# Antibody Fv swaps against ClpS

The target was the bacterial ATP-dependent Clp protease adapter protein ClpS.

Target sequence: MAVETIQRPATSTVRKPAPRYRVLLHNDDFNSMEHVVESLLKVVPSLTTPQAVDIMMQAHTSGVAVVIICALEHAEFYCEGLQSKGLTSSIEPEE

Starting heavy chain (HC) and light chain (LC), each numbered sequentially: VH: QVQLQQSGPRLVRPSQTLSLTCAISGDSVSNRDAKWSWIRQSPSRGLEWLGRTYYHRRWDNDYAVSVKSRITVNPDTSRNQFTLQLNSVTPEDTALYYCARSYPSPEVGSSGFDYWGQGTLVTVSS VL: QSALTQPASVSGSPGQSITISCTGTSSVEINAIILSWYQQHPDKAPKVLLYEVSKRASGVSSRFSGSKSGNTASLTISGLQAEDQADYHCSSLGNGASLVFGGGTKLTVL

Predicted structure:
């Protein structure tokens, strides 16, 4: 039976954990600090206000900050969300 | 000098839609540094932010949870204005309604609302 | 309950200083970046006084000052004048990037 077409009970398939990705926020001179914080809270609702402020400050002072670490599909969703708010965001593998 | 001029009806019957307009002079509704809000005030609830519209690469909206299912805030770039629609109103929606700009600047920084409309008292009553 | 707690009223005499507090809740933590104060005279729209805790908006007297300690912000008005009689509101950022206001404080100048 070909590996790609195995017909076994669905629960018997063993897979490696999905790799994790960092969602990055990059500094830019275009967006106000208030807008960055509001956008982080809107796009990534698991962030608290202090966390969003810390992320914004780190991006401002260091040029880049990690917003969240998650699976690829969620990382792409968050990155696209931040970009839709006019922010500069990217993703990269955690390891 | 930025000015916000409100217009709209002052009496609305329950279950109808409240509609207000805020005309902008001295700034553009599509100014990507600005956000355009509706705020209401009543004796029992004080100031209450309802929602906003703004342009950052695209038009976007944020709405207060308390009204999210009933509210729409729309820009009108051709008339340089923005509107409030609040559906299915009840007497609890009776309030003084303001439009306001939030705008970061070197002189005000990341401030709250630096320009406000004159206010429109809307009564929801049979 | 308002997400930001202010005293309902405060009073003072001309020339005195008074302080109005604004305290966050478990769901709204006050920070140094997103905190503003507004003055509102009767029948007028609110006017921004302070932003980022302590920075004065353009044209605002140095008699108005702000500070923050822990989860409580304070507006201090020194040298009270009759025209300071008004309502005062604080605002900050709530959950989900919702803007929130305190319940407001009525200042009476005796």
């Amino acid at each position: 039976m070909a590996v790609e077409t195995i017909q076994r009970p669905a629960t018997s398939t063993v897979r490696k954990p999905a790799p994790r990705y960092r969602v990055l926020l990059h500094n830019d001179d275009f967006n106000s600090m208030e807008h960055v914080v509001e956008s982080l809270l809107k796009v990534v609702p698991s962030l608290t206000t202090p966390q969003a402020v810390d992320i914004m400050m780190q991006a401002h002072t260091s040029g880049v900050a990690v917003v969240i670490i998650c699976a690829l599909e969620h990382a792409e969703f968050y990155c696209e969300g931040l970009q839709s708010k006019g922010l500069t965001s990217s993703i990269e593998p955690e390891e | 000098q930025v000015q916000l001029q409100q217009s709209g009806p002052r009496l609305v019957r329950p279950s109808q839609t409240l509609s207000l307009t805020c005309a902008i002079s001295g700034d553009s509704v599509s100014n990507r540094d600005a956000k355009w809000s509706w705020i209401r005030q009543s004796p029992s609830r004080g100031l209450e932010w309802l929602g906003r519209t703004y342009y950052h690469r695209r038009w976007d909206n944020d709405y207060a949870v308390s009204v999210k299912s009933r509210i729409t805030v729309n820009p009108d770039t051709s008339r340089n204005q923005f509107t409030l629609q609040l559906n299915s109103v009840t007497p609890e929606d009776t309030a003084l309604y303001y439009c306001a700009r939030s705008y970061p600047s070197p002189e005000v920084g990341s401030s709250g609302f630096d320009y406000w409309g004159q206010g429109t008292l809307v009564t929801v009553s049979s | 309950q308002s997400a930001l707690t202010q005293p309902a009223s405060v009073s003072g005499s001309p020339g005195q200083s008074i302080t109005i507090s604004c305290t966050g809740t478990s769901s709204v933590e006050i920070n140094a970046i997103i905190l503003s104060w507004y003055q509102q005279h009767p029948d007028k729209a609110p006017k921004v006084l302070l932003y980022e805790v302590s920075k004065r908006a353009s044209g605002v007297s140095s008699r108005f000052s702000g500070s923050k300690s822990g989860n409580t912000a304070s507006l201090t008005i020194s040298g009270l004048q009759a025209e300071d009689q008004a309502d005062y509101h604080c605002s900050s950022l709530g959950n989900g990037a919702s803007l929130v206001f305190g319940g407001g404080t009525k200042l009476t100048v005796l």

All structures and binding outcomes here are computational predictions, and none was measured.

## HC R32M

HC R32, in CDR-H1, lay against target F30. With methionine introduced, the predicted verdict for binding was no change, and the starting design remained the template. HC M32 made no lasting target contact, which suggested that the contact with target F30 contributed little.

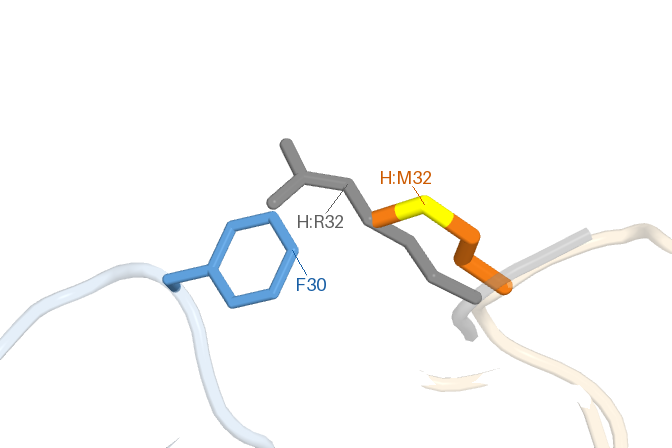
HC R32M near target F30, with the old side chain in gray, the new one in orange and the target in blue. Each close-up shows one of several predicted models, with close polar atoms joined by dashes; the text goes by what most predictions agree on, which may be fewer bonds.

## HC R58E

HC R58, in CDR-H2, rested on target S84 and hydrogen-bonded to it. In the model, the charge reversal appeared to leave binding no better or worse, and it was not kept. HC E58 only grazed target S84, while HC D60 and the HC N61 backbone picked up contacts with target K42, possibly offsetting the loss.

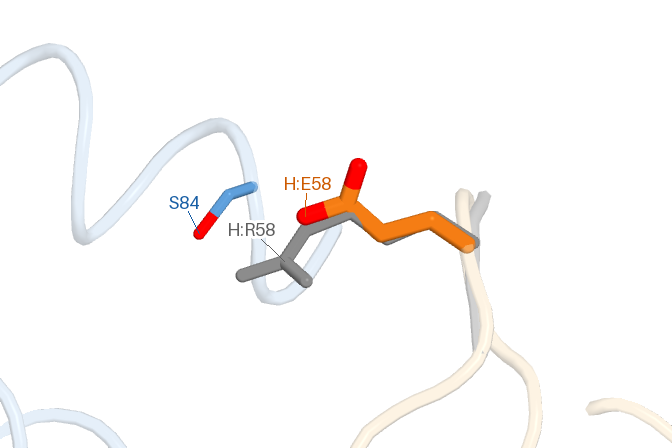
HC R58E beside target S84.

## HC N61D + HC S111Y

HC N61 in CDR-H2 brushed target K42, and HC S111 in CDR-H3 brushed target E34. The pair was expected to weaken the complex and was dropped. The model could not place this design reliably, so contacts gave no explanation and neither swap could be singled out.

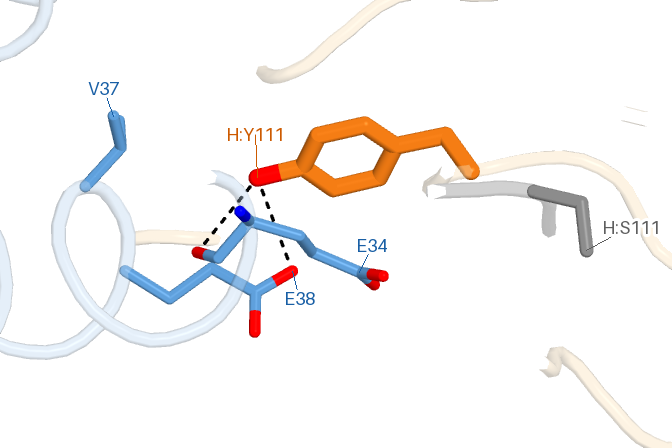
HC S111Y with target E34, V37 and E38.

## LC G96E

LC G96, in CDR-L3, scarcely reached target L41. For this binder, glutamate was predicted to be binding-neutral, so the template stood. LC E96 skimmed target K42 without forming a salt bridge, which may be why the complementary charge brought no benefit.

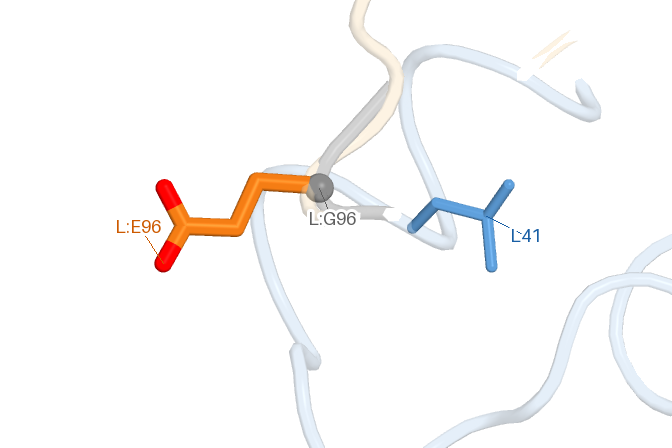
LC G96E beside target L41.

## HC D60E + LC A97V

HC D60 in CDR-H2 lay against target K85 in a salt bridge, and LC A97 in CDR-L3 sat on target E38. Considered together, the swaps tended to leave computed binding alone, and neither was kept. HC E60 formed salt bridges with target K42 and K85, and LC V97 contacted target E38 and K42. Losses elsewhere, including the hydrogen bond from HC K35 to target H35, may have cancelled these gains.

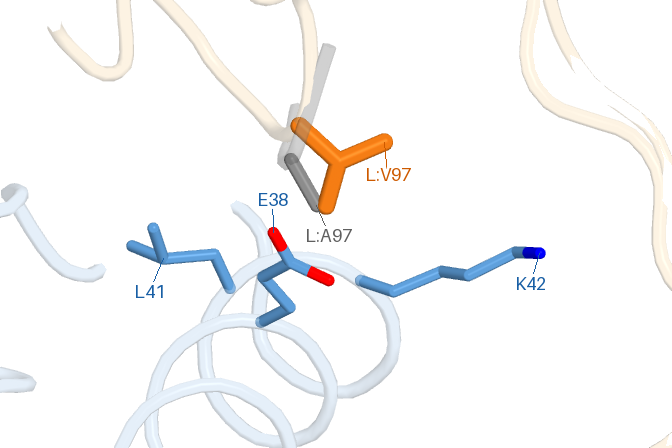
LC A97V with target E38, L41 and K42.

## HC S110T

HC S110, in CDR-H3, rested against target E34. The design bearing threonine was predicted to engage the target about as tightly as the template, which was retained. HC T110 kept the same contact, so its extra methyl group seemed to fit without adding anything.

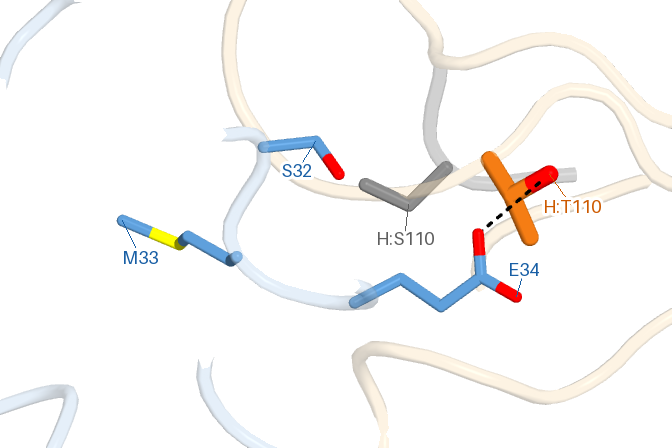
HC S110T with target S32, M33 and E34.

## HC D60E

HC D60, the salt-bridge partner of target K85, was now lengthened with no accompanying swap. The predicted verdict was impaired binding, and aspartate stayed. No reliable bound arrangement emerged to show why. The contrast with the earlier pair suggested that LC A97V had compensated for the glutamate, although that swap was never tested alone.

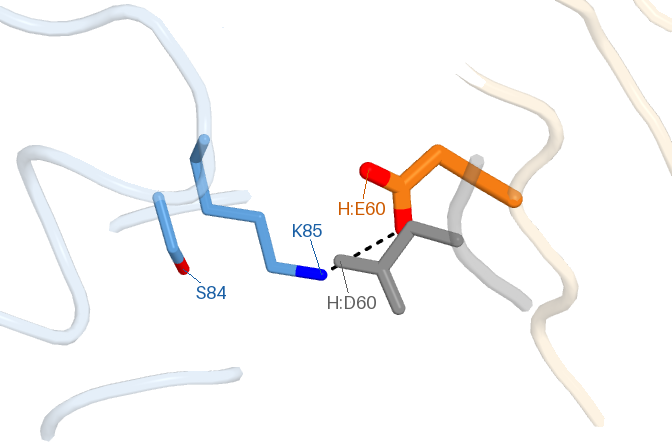
HC D60E beside target S84 and K85.

## HC D33G

HC D33, in CDR-H1, had no persistent contact with the target. In the model, glycine appeared to make the Fv neither a better nor a worse binder, and the template was unchanged. HC G33 also stayed out of steady contact, consistent with a position that mattered little to the interface.

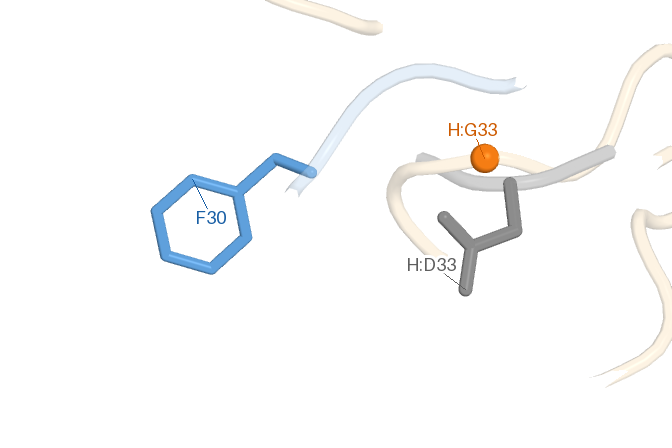
HC D33G shown with target F30.

## LC N31E + LC L99W

LC N31 in CDR-L1 lightly touched target T49 and V53, and LC L99 in CDR-L3 grazed target E38. The pair was expected to strengthen the complex, and this design became the template.

LC E31 settled against target V53, whereas LC W99 only brushed target E34 and E38. HC V108 gained contact with target M33 and the LC L93 backbone hydrogen-bonded to target T49, while LC I34 lost its contact with target V37. A closer fit around target T49 and V53 may have helped, but the credit could not be divided between the swaps.

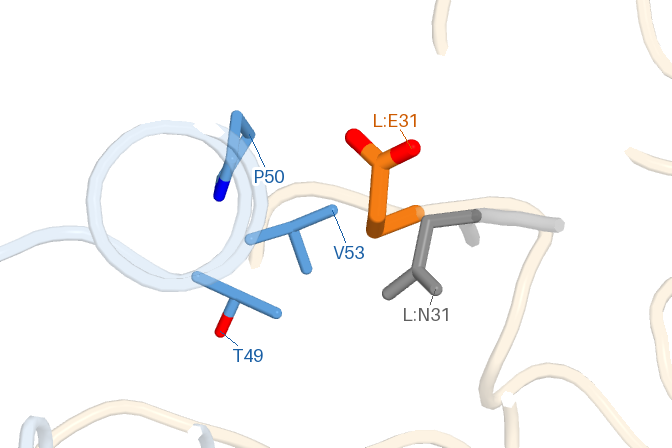
LC N31E with target T49, P50 and V53.

## HC R58G

In the new template, HC R58 hydrogen-bonded to the backbone of target S84. Removing the side chain was computed to be binding-neutral, and arginine was retained. HC G58 held no stable contact, again suggesting that this bond was dispensable.

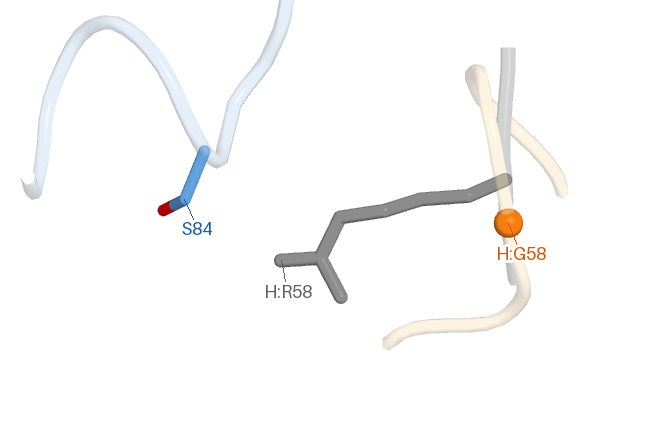
HC R58G beside target S84.

## HC P104S

HC P104, in CDR-H3, sat against target S32. Serine improved predicted binding by a large margin and was carried into the template.

HC S104 hydrogen-bonded to target S32 and lay against target E34. Nearby, HC P106 gained contacts with target F30 and N31, although HC V108 lost target M33. Serine offers a hydroxyl that proline lacks and frees the backbone from proline's ring, so it probably both supplied a polar partner and let CDR-H3 fit this target loop more closely.

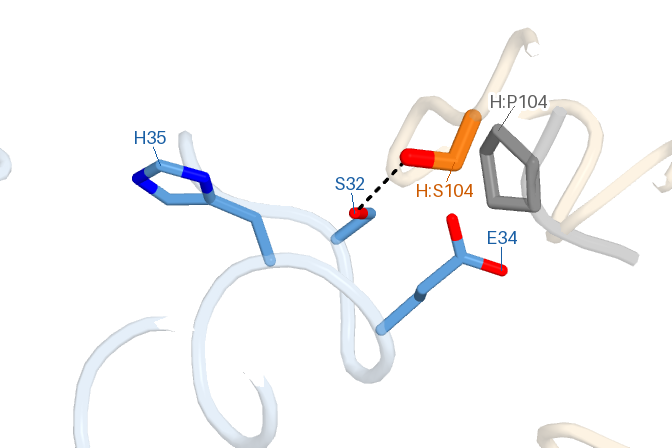
HC P104S with target S32, E34 and H35.

## LC E31F

LC E31 rested on target P50 and V53. The design bearing phenylalanine was predicted to engage the target less tightly than the template, so glutamate stayed. LC F31 kept those contacts and added target T49, to which LC G94 and LC N95 also gained hydrogen bonds. The contacts did not explain the decline, a reminder that touching more of the target need not improve a design.

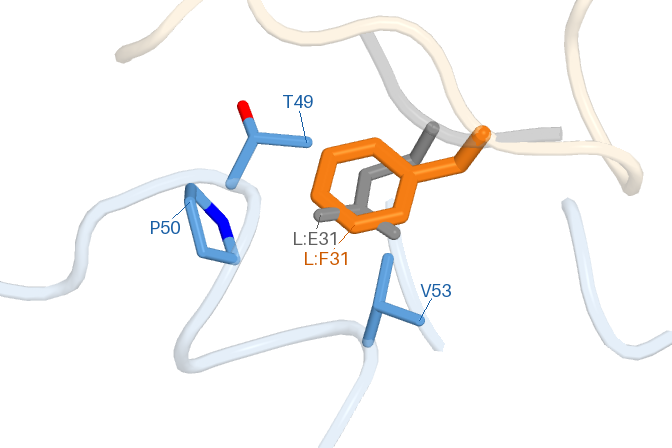
LC E31F with target T49, P50 and V53.

## HC H56A + HC P106H

HC H56 in CDR-H2 hydrogen-bonded to target N31 and H35 and leaned on the latter. HC P106 in CDR-H3 covered target F30, N31 and S32. With both swaps introduced, the computed verdict was poorer binding, and neither was kept.

HC A56 touched target K85 instead of its former partners, and HC H106 contacted target D29 and N31. Losing the hydrogen bonds of HC H56, the fit of HC P106, or both could have accounted for the result.

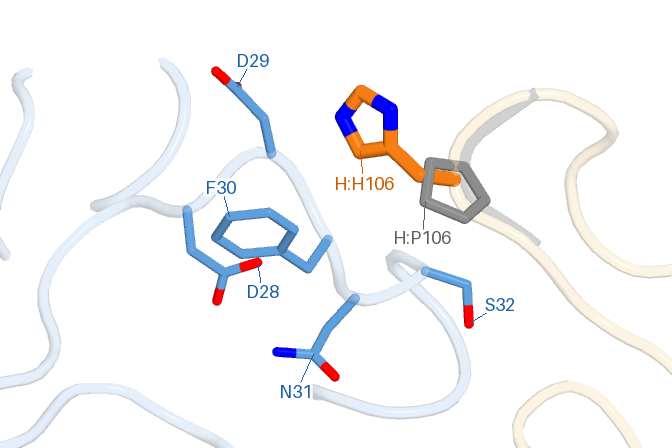
HC P106H with target D28, D29, F30, N31 and S32.

## LC I34F

LC I34, in CDR-L1, by now only skimmed target E34 and T49. In the model, phenylalanine appeared to leave binding where it was, and it was not adopted. The ring lay against target E34, V37 and T49, but the LC L93 backbone bond to target T49 and the LC A97 contact with target L41 disappeared. The added bulk seemed to trade some contacts for others.

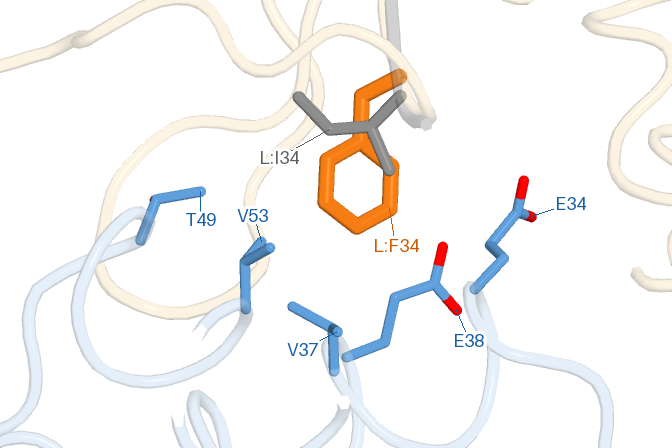
LC I34F with target E34, V37, E38, T49 and V53.

## HC R58N

HC R58 hydrogen-bonded to the side chain and backbone of target S84, but also sat near the like charge of target K85. Asparagine was expected to leave the strength of the complex unchanged, and the template stood. HC N58 hardly reached target S84. Relief of repulsion may have balanced the lost bonds, though the similar results with glutamate and glycine pointed more simply to a tolerant position.

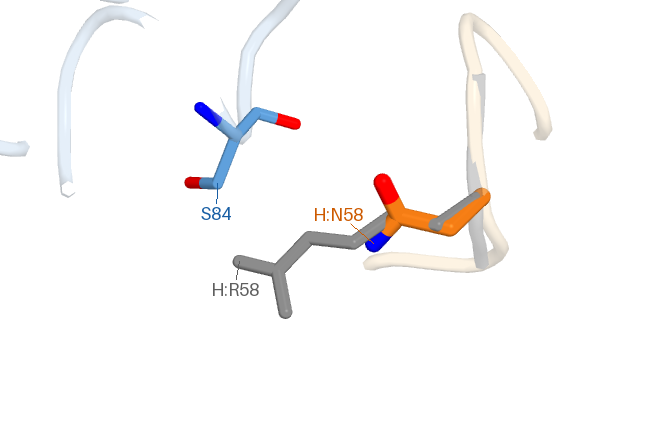
HC R58N beside target S84.

## HC R57T

HC R57, in CDR-H2, lay against target G86. For this binder, threonine was predicted to help binding, and it entered the template. HC T57 hydrogen-bonded to the backbone of target S84, taking over from HC R58, while LC G94 and LC N95 gained hydrogen bonds to target T49. A short hydroxyl side chain may have suited this helix end better than a long, positive one near target K85.

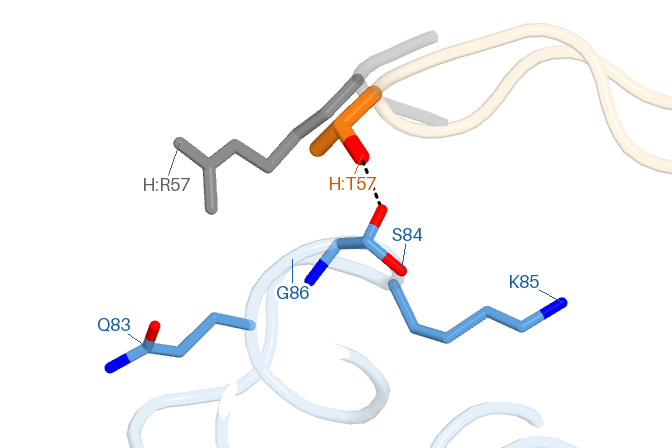
HC R57T with target Q83, S84, K85 and G86.

## HC R57T + HC P104S + LC N31E + LC L99W

The best design carried these four swaps. It was predicted to bind far better than the start, and its interface was modelled with confidence.

Its sequence: VH: QVQLQQSGPRLVRPSQTLSLTCAISGDSVSNRDAKWSWIRQSPSRGLEWLGRTYYHTRWDNDYAVSVKSRITVNPDTSRNQFTLQLNSVTPEDTALYYCARSYSSPEVGSSGFDYWGQGTLVTVSS VL: QSALTQPASVSGSPGQSITISCTGTSSVEIEAIILSWYQQHPDKAPKVLLYEVSKRASGVSSRFSGSKSGNTASLTISGLQAEDQADYHCSSLGNGASWVFGGGTKLTVL

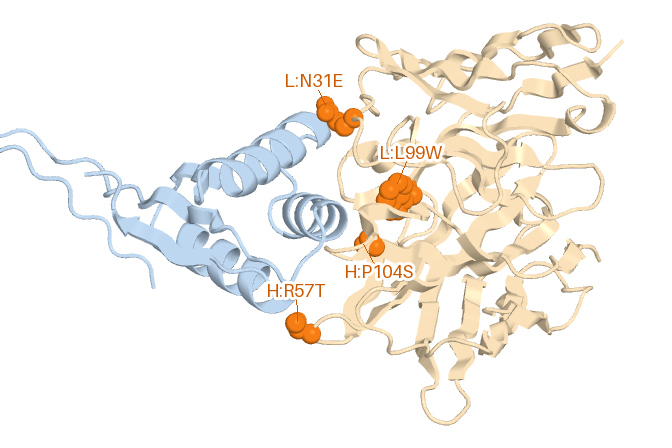
The whole complex, with ClpS in pale blue, the Fv in pale orange and the side chains of HC T57, HC S104, LC E31 and LC W99 as orange spheres.

## What the predictions favored against ClpS

The favored interface matched the charges on the target's helices. Positive HC K35 and HC R52 paired with target E38, while negative HC D60 and HC D62 paired with target K85 and K42, respectively. Nonpolar LC I33 covered target M33 and V53, and LC L93 and LC A97 met target L41. Most of these positions were never varied, so their importance was inferred from structure alone.

The clearest predicted gains came from small hydroxyl side chains: serine at HC 104, facing target S32, and threonine at HC 57, facing the target S84 backbone. Glutamate at LC 31, against target P50 and V53, and tryptophan at LC 99, against target E34 and E38, were favored as a pair.

The predictions argued against phenylalanine at LC 31, glutamate alone at HC 60, and HC N61D + HC S111Y. They also favored keeping histidine at HC 56 and proline at HC 106, beside the target loop around N31, over the double swap tried there. HC 32, HC 33, HC 58, HC 110, LC 34 and LC 96 tolerated the residues tried but offered no predicted gain.